Side-chain changes in a nanobody designed against a DUF6894 protein

The target is a DUF6894 domain-containing protein from Bradyrhizobium, or possibly one domain of it.

Target sequence: MPRYFFNIHSAEPSTDDTGEDLPDDEAAWHDATVFAAEVLKDIDGRFRPGQEWSLEVTDEAGKLIFCINIRGAPRAERADRQKEEGRFT

Starting nanobody, numbered sequentially along the chain: QVQLQESGGGLVQAGGSLRLSCAASGRSFQILHTGWFRQAPGKEREFVATISLVDGPTYYTDSVKGRFTISRDNAKNTVYLQMNSLKPDDTAVYYCAAITSAQYNVMSPDSYDYWGQGTQVTVSS

Backbone model:
């Protein structure tokens, strides 16, 4: 079974050096989405507008398979979301 | 699916220090909180400290504030409890525990779905 690594980028970053053996990328995506949902529930109220949390999933070679990015966007007075460039994700 | 193993317990004189470790294995990336509980003979298991592995907040029972510090390694595989200025009243079996599904009360033992085997801490006068 392929091995997947679940790396967290946030105010408290975490590198997964153990990994999980999963049947395929779809199983890894499922586990990532379930975990992201638990994270949002757990940090209720502590995750504020302007903050970002992401989960990067890699294979054994370190190749990025997918990423989940959660961003609390404040109500920006002039933010231009249509550009999809620069420092906004 | 998550296994927890404590280490670092032992005998120490009052005023001394110990550092406990809680090593997680299995599907450890799913852990949201790792905490420490303790149980003295004939007493109920009591909350000591917990840390969020998601965003970092720490919580302590009042009797250990300023003396105990909970921390984690970068990989979230090991959580530590640094115990300073130990008192005979700190004598207990210390258990580490993990939350993998978000819970309302992180200080309640009922919120923790995985538990270690415990490590004995004995503080002599």
């Amino acid at each position: 079974m392929p091995r997947y690594f679940f790396n967290i980028h946030s105010a408290e970053p975490s590198t997964d050096d153990t990994g999980e053996d999963l049947p395929d990328d779809e199983a890894a995506w499922h586990d990532a989405t379930v975990f992201a949902a638990e994270v949002l529930k757990d940090i209720d109220g502590r995750f504020r507008p302007g903050q970002e949390w992401s989960l990067e999933v890699t294979d054994e070679a370190g190749k990025l398979i997918f990423c989940i990015n959660i961003r609390g966007a404040p109500r920006a007075e002039r933010a231009d979301r249509q550009k999809e460039e620069g420092r906004f994700t | 699916q998550v296994q927890l193993q404590e280490s670092g317990g032992g005998l120490v004189q009052a005023g001394g220090s110990l550092r406990l470790s809680c090593a997680a294995s299995g599907r450890s990336f799913q852990i949201l909180h790792t905490g420490w509980f303790r149980q003295a003979p004939g007493k109920e298991r009591e909350f000591v400290a917990t840390i969020s592995l998601v965003d970092g907040p720490t919580y302590y029972t009042d009797s250990v504030k300023g003396r105990f510090t909970i921390s984690r390694d970068n990989a979230k595989n090991t959580v530590y409890l640094q115990m300073n200025s130990l008192k005979p009243d700190d004598t207990a079996v210390y258990y580490c525990a993990a939350i993998t599904s978000a819970q309302y009360n992180v200080m309640s033992p009922d919120s923790y779905d995985y538990w270690g085997q415990g490590t004995q801490v004995t503080v002599s006068s």

All structures and judgments of binding here come from computed predictions, not measurements.

The first variant makes two changes in the binder's CDR3: I99→R, at a residue with no consistent target contact, and T100→V, at one that only grazes target E38. The pair is predicted to destabilize the complex. No reliable binding pose emerges, and the sparse original contacts do not explain why.

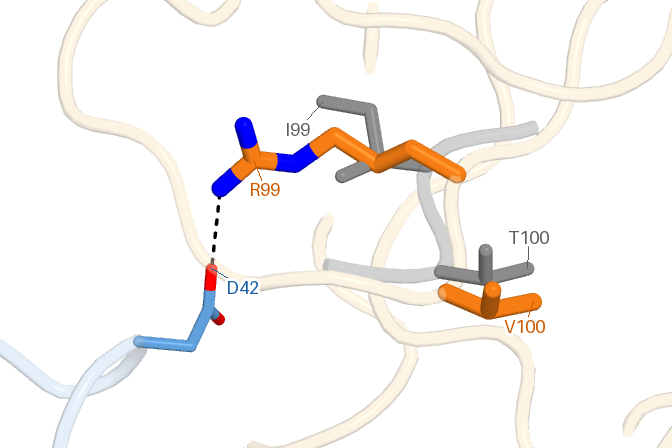
I99→R and T100→V near target D42, with old side chains in gray, new ones in orange and target residues in blue. Throughout, dashed lines are the polar contacts of just the one model drawn; some don't hold up in repeat predictions, and the text doesn't count them.

In CDR1, L32→V shortens a side chain that rests against F35, E38, V39 and D42 on a target helix. The predicted destabilization is large, and the binder's placement becomes uncertain. Valine is also hydrophobic, but it branches closer to the backbone and probably cannot fill the space that leucine does.

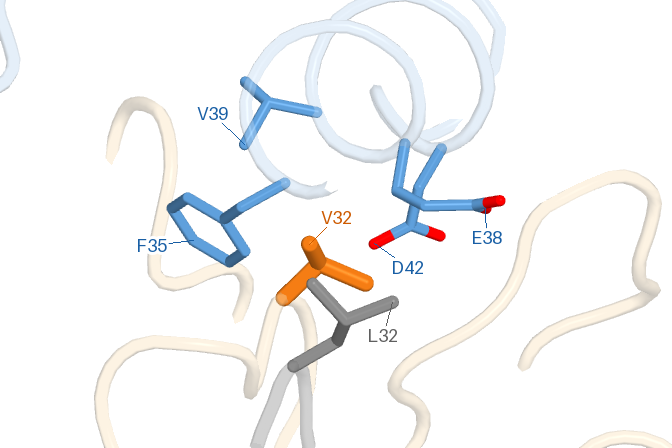
L32→V with target F35, E38, V39 and D42.

Another CDR1 variant combines G26→D with F29→M. Binder G26 has no lasting contact, whereas F29 lies against target F6, E20 and F35. Together they are predicted to destabilize the complex strongly, leaving no dependable pose. Methionine may replace the ring poorly, or aspartate may restrict the loop and add unwelcome charge near an acidic surface.

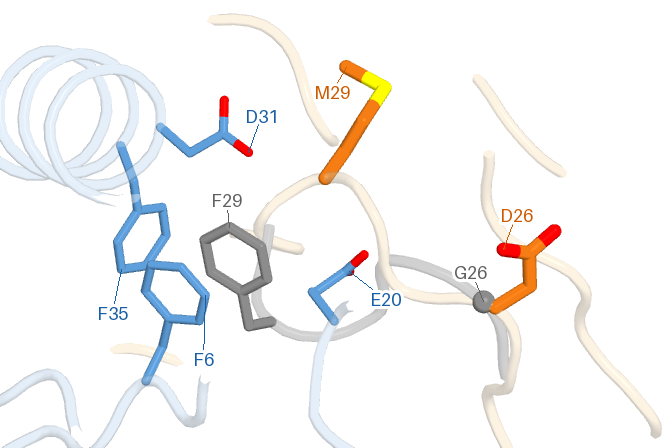
F29→M and G26→D laid onto the earlier design's pose, with target F6, E20, D31 and F35.

I99→R is then tested alone, again replacing a residue without a stable target contact. It is predicted to destabilize the complex, and the pose is unresolved. The arginine is therefore enough to cause a loss without T100→V, perhaps because isoleucine helps support the binder's own CDR3.

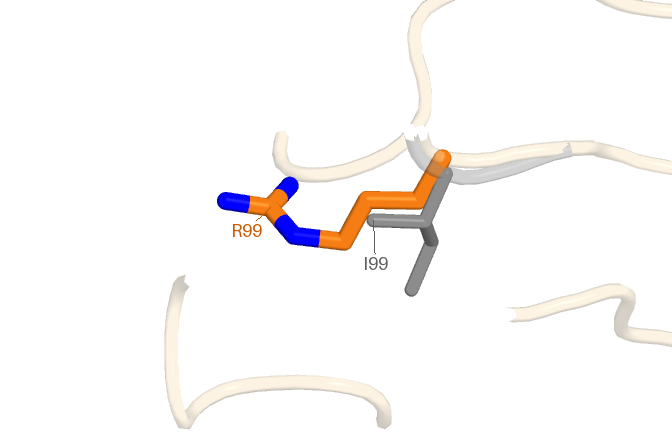
I99→R, with no target residue close enough to be drawn.

R27→I replaces a CDR1 arginine that lies against target E20 and forms salt bridges with both E20 and D31. The complex is predicted to be much less stable, and no trustworthy pose is found. Isoleucine cannot pair with either carboxylate, which likely removes an anchor for the loop.

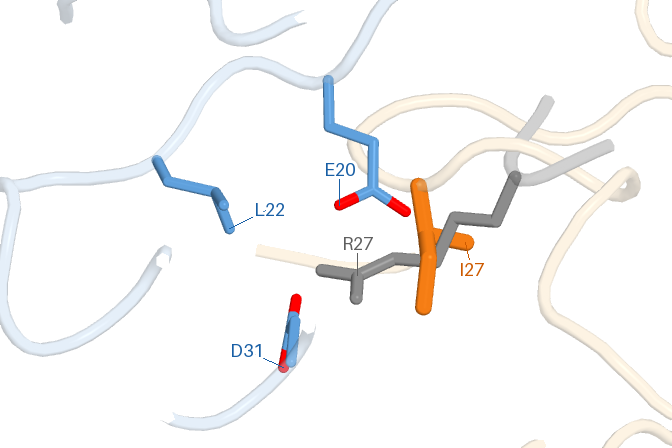
R27→I with target E20, L22 and D31.

The next variant joins F29→E to A102→K. Binder F29 contacts target F6, E20 and F35, while A102 in CDR3 sits against target K41 and D42 and hydrogen-bonds through its backbone to E38. A large destabilization is predicted, without a well-defined pose. Glutamate would bring negative charge to an aromatic patch beside target E20, and lysine could crowd or repel target K41. Either might be responsible.

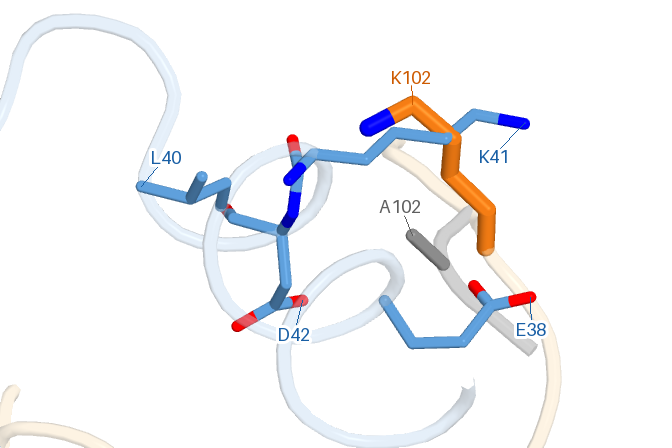
A102→K laid onto the earlier design's pose, with target E38, L40, K41 and D42.

F29→Q and Q30→F exchange two neighbors in CDR1. Beforehand, the phenylalanine meets target F6, E20 and F35, and the glutamine only brushes F35. The exchange is predicted to stabilize the complex and becomes the best design so far. Binder F30 now contacts target F6 and F35, and Q29 rests against target D16 and hydrogen-bonds to it, although framework R72 loses its hydrogen bond to the backbone of target P13. The pair seems to preserve the aromatic packing while adding a polar contact, so neither change can be credited alone.

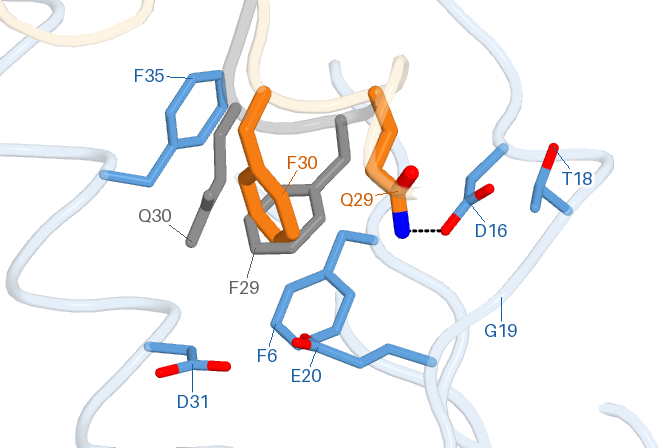
F29→Q and Q30→F with target F6, D16, E20 and F35.

On this new background, T100→R is paired with A102→W. Binder T100 skims target E38, while A102 lies against target K41 and D42 and makes backbone hydrogen bonds to E38 and K41. The pair is predicted to destabilize the complex considerably. R100 still only skims target E38, and W102 keeps the packing but loses the bond to K41. Elsewhere, binder Q29 gains hydrogen bonds to target S14 and the F6 backbone, and F30 reaches target D31. These gains do not compensate, possibly because the two bulky residues strain the fit of CDR3.

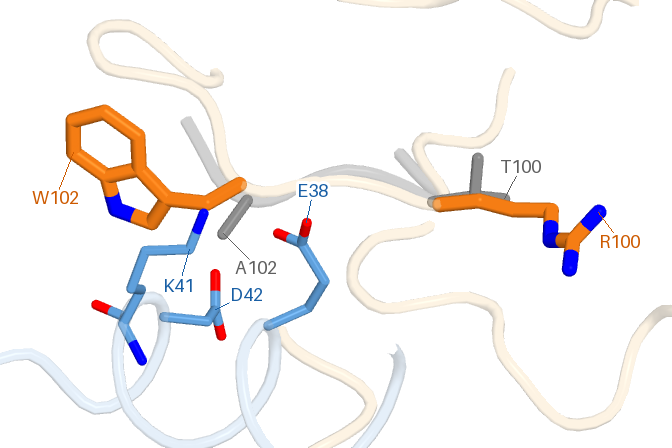
A102→W and T100→R with target E38, K41 and D42.

A102→W is next combined with F30→L, altering both the alanine beside target E38, K41 and D42 and the ring against target F6 and F35. Predicted stability falls sharply, and the binder has no reliable placement. Leucine may cover the aromatic patch less well, but the tryptophan shared with the previous variant could also account for the loss.

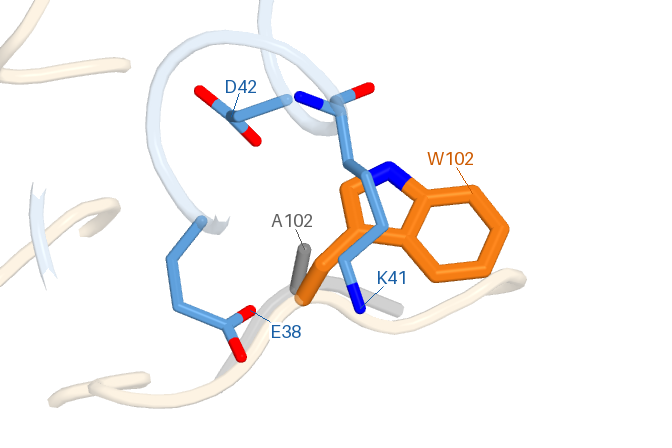
A102→W with target E38, K41 and D42.

R27→N and G56→Y change the arginine bridging target E20 and D31 and a CDR2 glycine in marginal contact with target E12. This combination is predicted to destabilize the complex severely, with no clear pose. Asparagine is too short and lacks the charge to reproduce the bridges, which echoes R27→I, although tyrosine may also disturb CDR2.

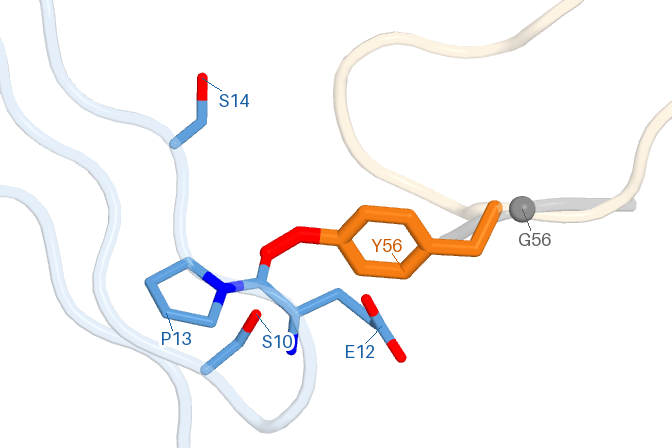
G56→Y with target S10, E12, P13 and S14.

F30→D and Y104→E introduce two acids, one replacing the ring against target F6 and F35, the other a CDR3 tyrosine with no regular contact. The prediction is a much less stable complex. D30 hardly reaches target F35, E104 finds no steady partner, and binder R72 loses its salt bridge to target E12. Binder Q29 now touches target F6, and V54 gains a backbone hydrogen bond to target S10. Lost aromatic packing is a likely cause, though extra negative charge facing an acidic target may contribute.

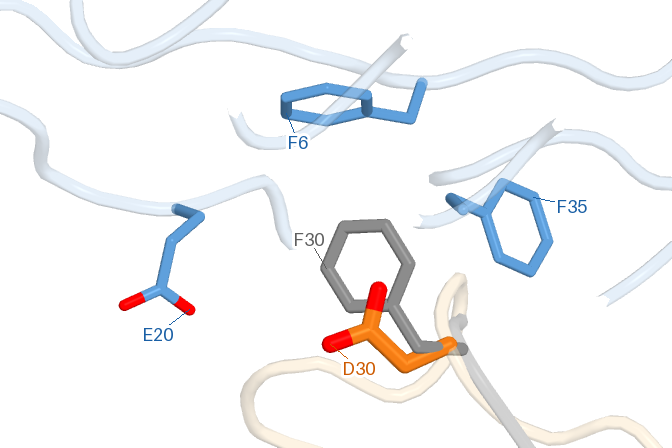
F30→D with target F6, E20 and F35.

In CDR2, V54→I adds one carbon to a side chain that meets V39 and I43 on the target helix. This change is predicted to stabilize the complex and is carried forward in the best design so far. I54 keeps the same partners, so the gain probably comes from filling their hydrophobic surface more completely while retaining valine's branched shape.

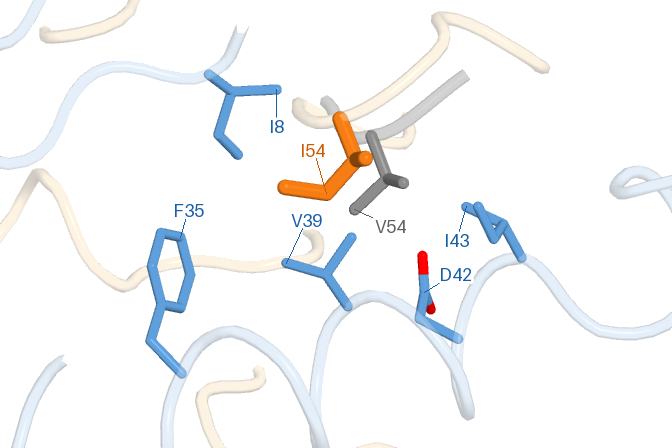
V54→I with target I8, F35, V39, D42 and I43.

R27→Y puts an aromatic residue in place of the arginine paired with target E20 and D31. It is predicted to destabilize the complex substantially. The tyrosine lies against target E20, but both salt bridges disappear, suggesting that surface contact cannot substitute for positive charge here.

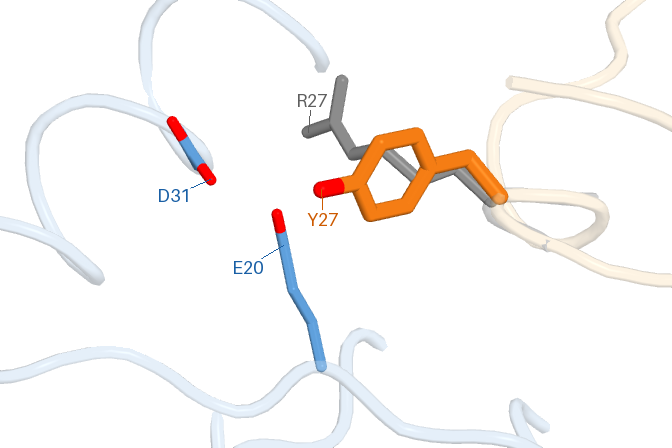
R27→Y with target E20 and D31.

The same R27→Y change, at the bridge to target E20 and D31, is then coupled with P57→Y, at a CDR2 proline resting against target R46. Again a large destabilization is predicted, this time with an uncertain pose. Losing the arginine is probably sufficient, so little can be learned about position 57.

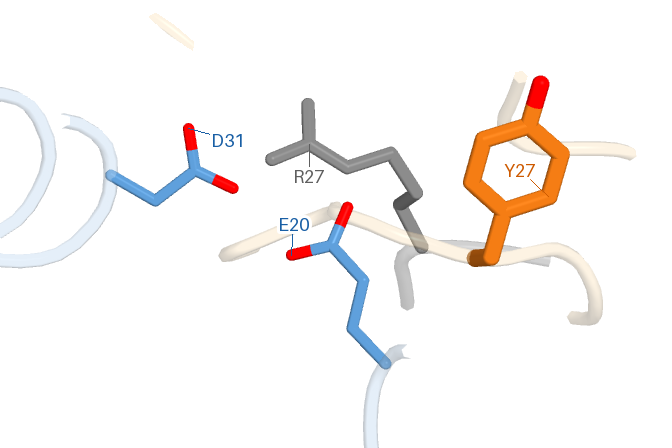
R27→Y laid onto the earlier design's pose, with target E20 and D31.

S101→R and Y104→S alter two CDR3 residues that, in the best design so far, lightly touch target E38 and K41, respectively. A more stable complex is predicted, and both changes are kept. R101 still only grazes target E38, S104 has no persistent contact, and binder A102 loses its backbone hydrogen bond to target K41. These contacts do not explain the gain. Added positive charge may suit the acidic surface, or the smaller residue may let the loop settle differently.

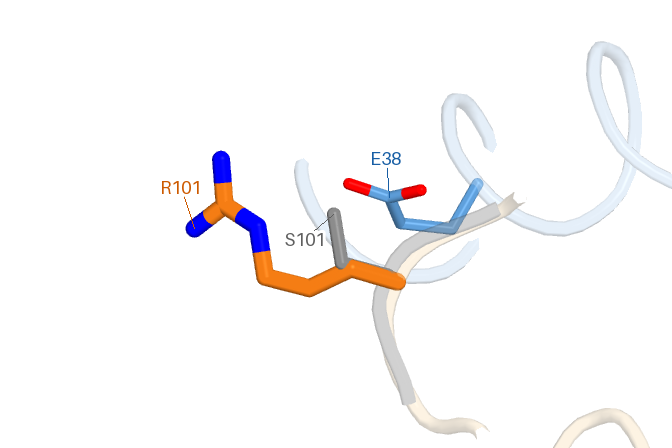
S101→R with target E38.

I99→R returns on this updated design, where the isoleucine still has no steady target partner. Once more it is predicted to destabilize the complex. This time R99 forms a salt bridge with target D42, binder R27 and R101 settle against target E20 and E38, respectively, and binder D55 is no longer close to the like charge of target D42. Since these shifts look favorable, the cost may lie within the binder, where isoleucine could be supporting the loop.

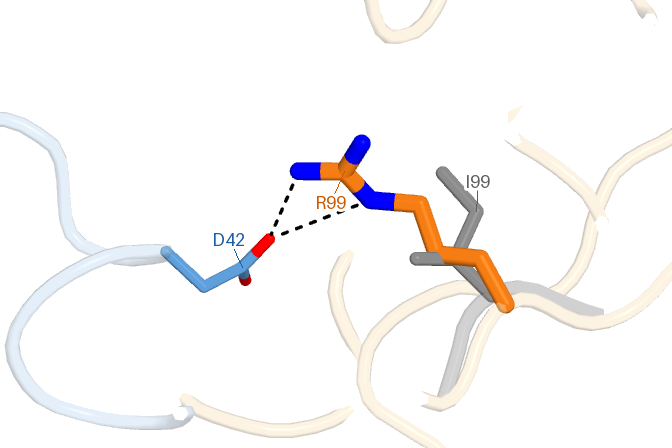
I99→R with target D42.

R27→Y and P57→Y are also retested, replacing the arginine that bridges target E20 and D31 and the proline against target R46. The pair is predicted to destabilize the complex greatly. Y27 touches target E20 without the bridges, while Y57 keeps the contact with target R46, to which binder Y59 now hydrogen-bonds. Binder D55 is no longer near target D42, but framework N77 loses its hydrogen bond to target T18. The missing salt bridges probably outweigh any benefit in CDR2.

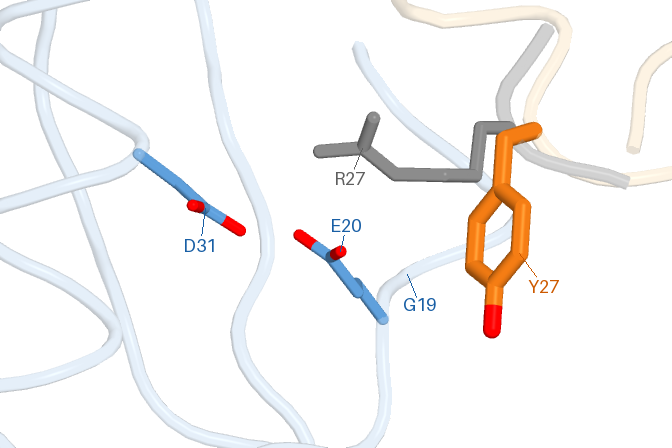
R27→Y with target G19, E20 and D31.

R27→Y alone, on the same background, again replaces the partner of target E20 and D31. Destabilization is predicted, though less than with P57→Y included. Y27 rests against target E20 and framework K76 gains contact with target S14, but neither appears to make up for the lost charge pairing.

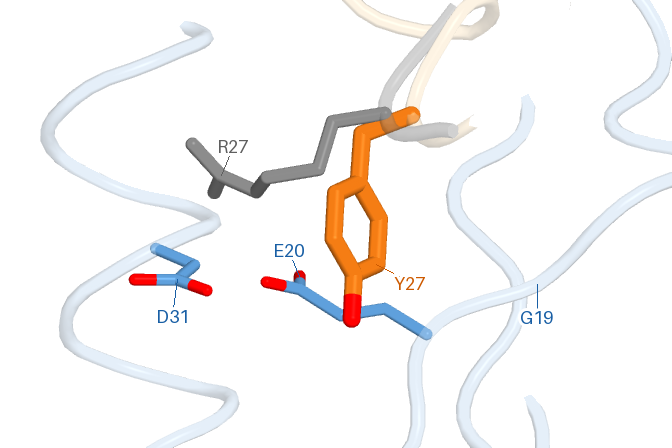
R27→Y with target G19, E20 and D31.

The best design overall carries F29→Q, Q30→F, V54→I, S101→R and Y104→S. It is predicted to form a far more stable complex than the starting nanobody, with a confidently modelled interface.

Final sequence: QVQLQESGGGLVQAGGSLRLSCAASGRSQFILHTGWFRQAPGKEREFVATISLIDGPTYYTDSVKGRFTISRDNAKNTVYLQMNSLKPDDTAVYYCAAITRAQSNVMSPDSYDYWGQGTQVTVSS

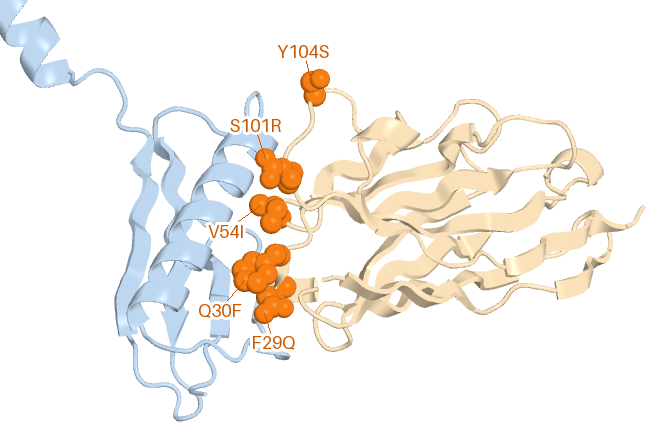
The whole final complex, with the target in pale blue, the binder in pale orange and side chains that differ from the start as orange spheres.

For this target, the predictions favor a binder that combines positive charge with closely fitted hydrophobic side chains. In CDR1, they favor arginine at 27 to bridge target E20 and D31, phenylalanine at 30 against target F6, E20 and F35, and leucine at 32 along target E38, V39 and D42. The ring at 30 is supported together with glutamine at 29, which in the final model touches target D16 and hydrogen-bonds to the G19 backbone. In CDR2, isoleucine is preferred to valine at 54, against target V39 and I43. In CDR3, the predictions favor R101 and S104 as a pair, and a small alanine at 102 beside target E38, K41 and D42, although its replacements are never tested alone. Binder H33 hydrogen-bonds to target D42, D55 and P57 meet target R46, and N77 hydrogen-bonds to target T18, but no variant isolates their contributions.

The predictions argue against neutralizing binder position 27, shortening L32 and placing arginine at 99, even when it finds a salt bridge. With less certainty, because these changes come in pairs, they also disfavor removing the CDR1 phenylalanine, enlarging A102 and adding acidic residues opposite this already acidic surface.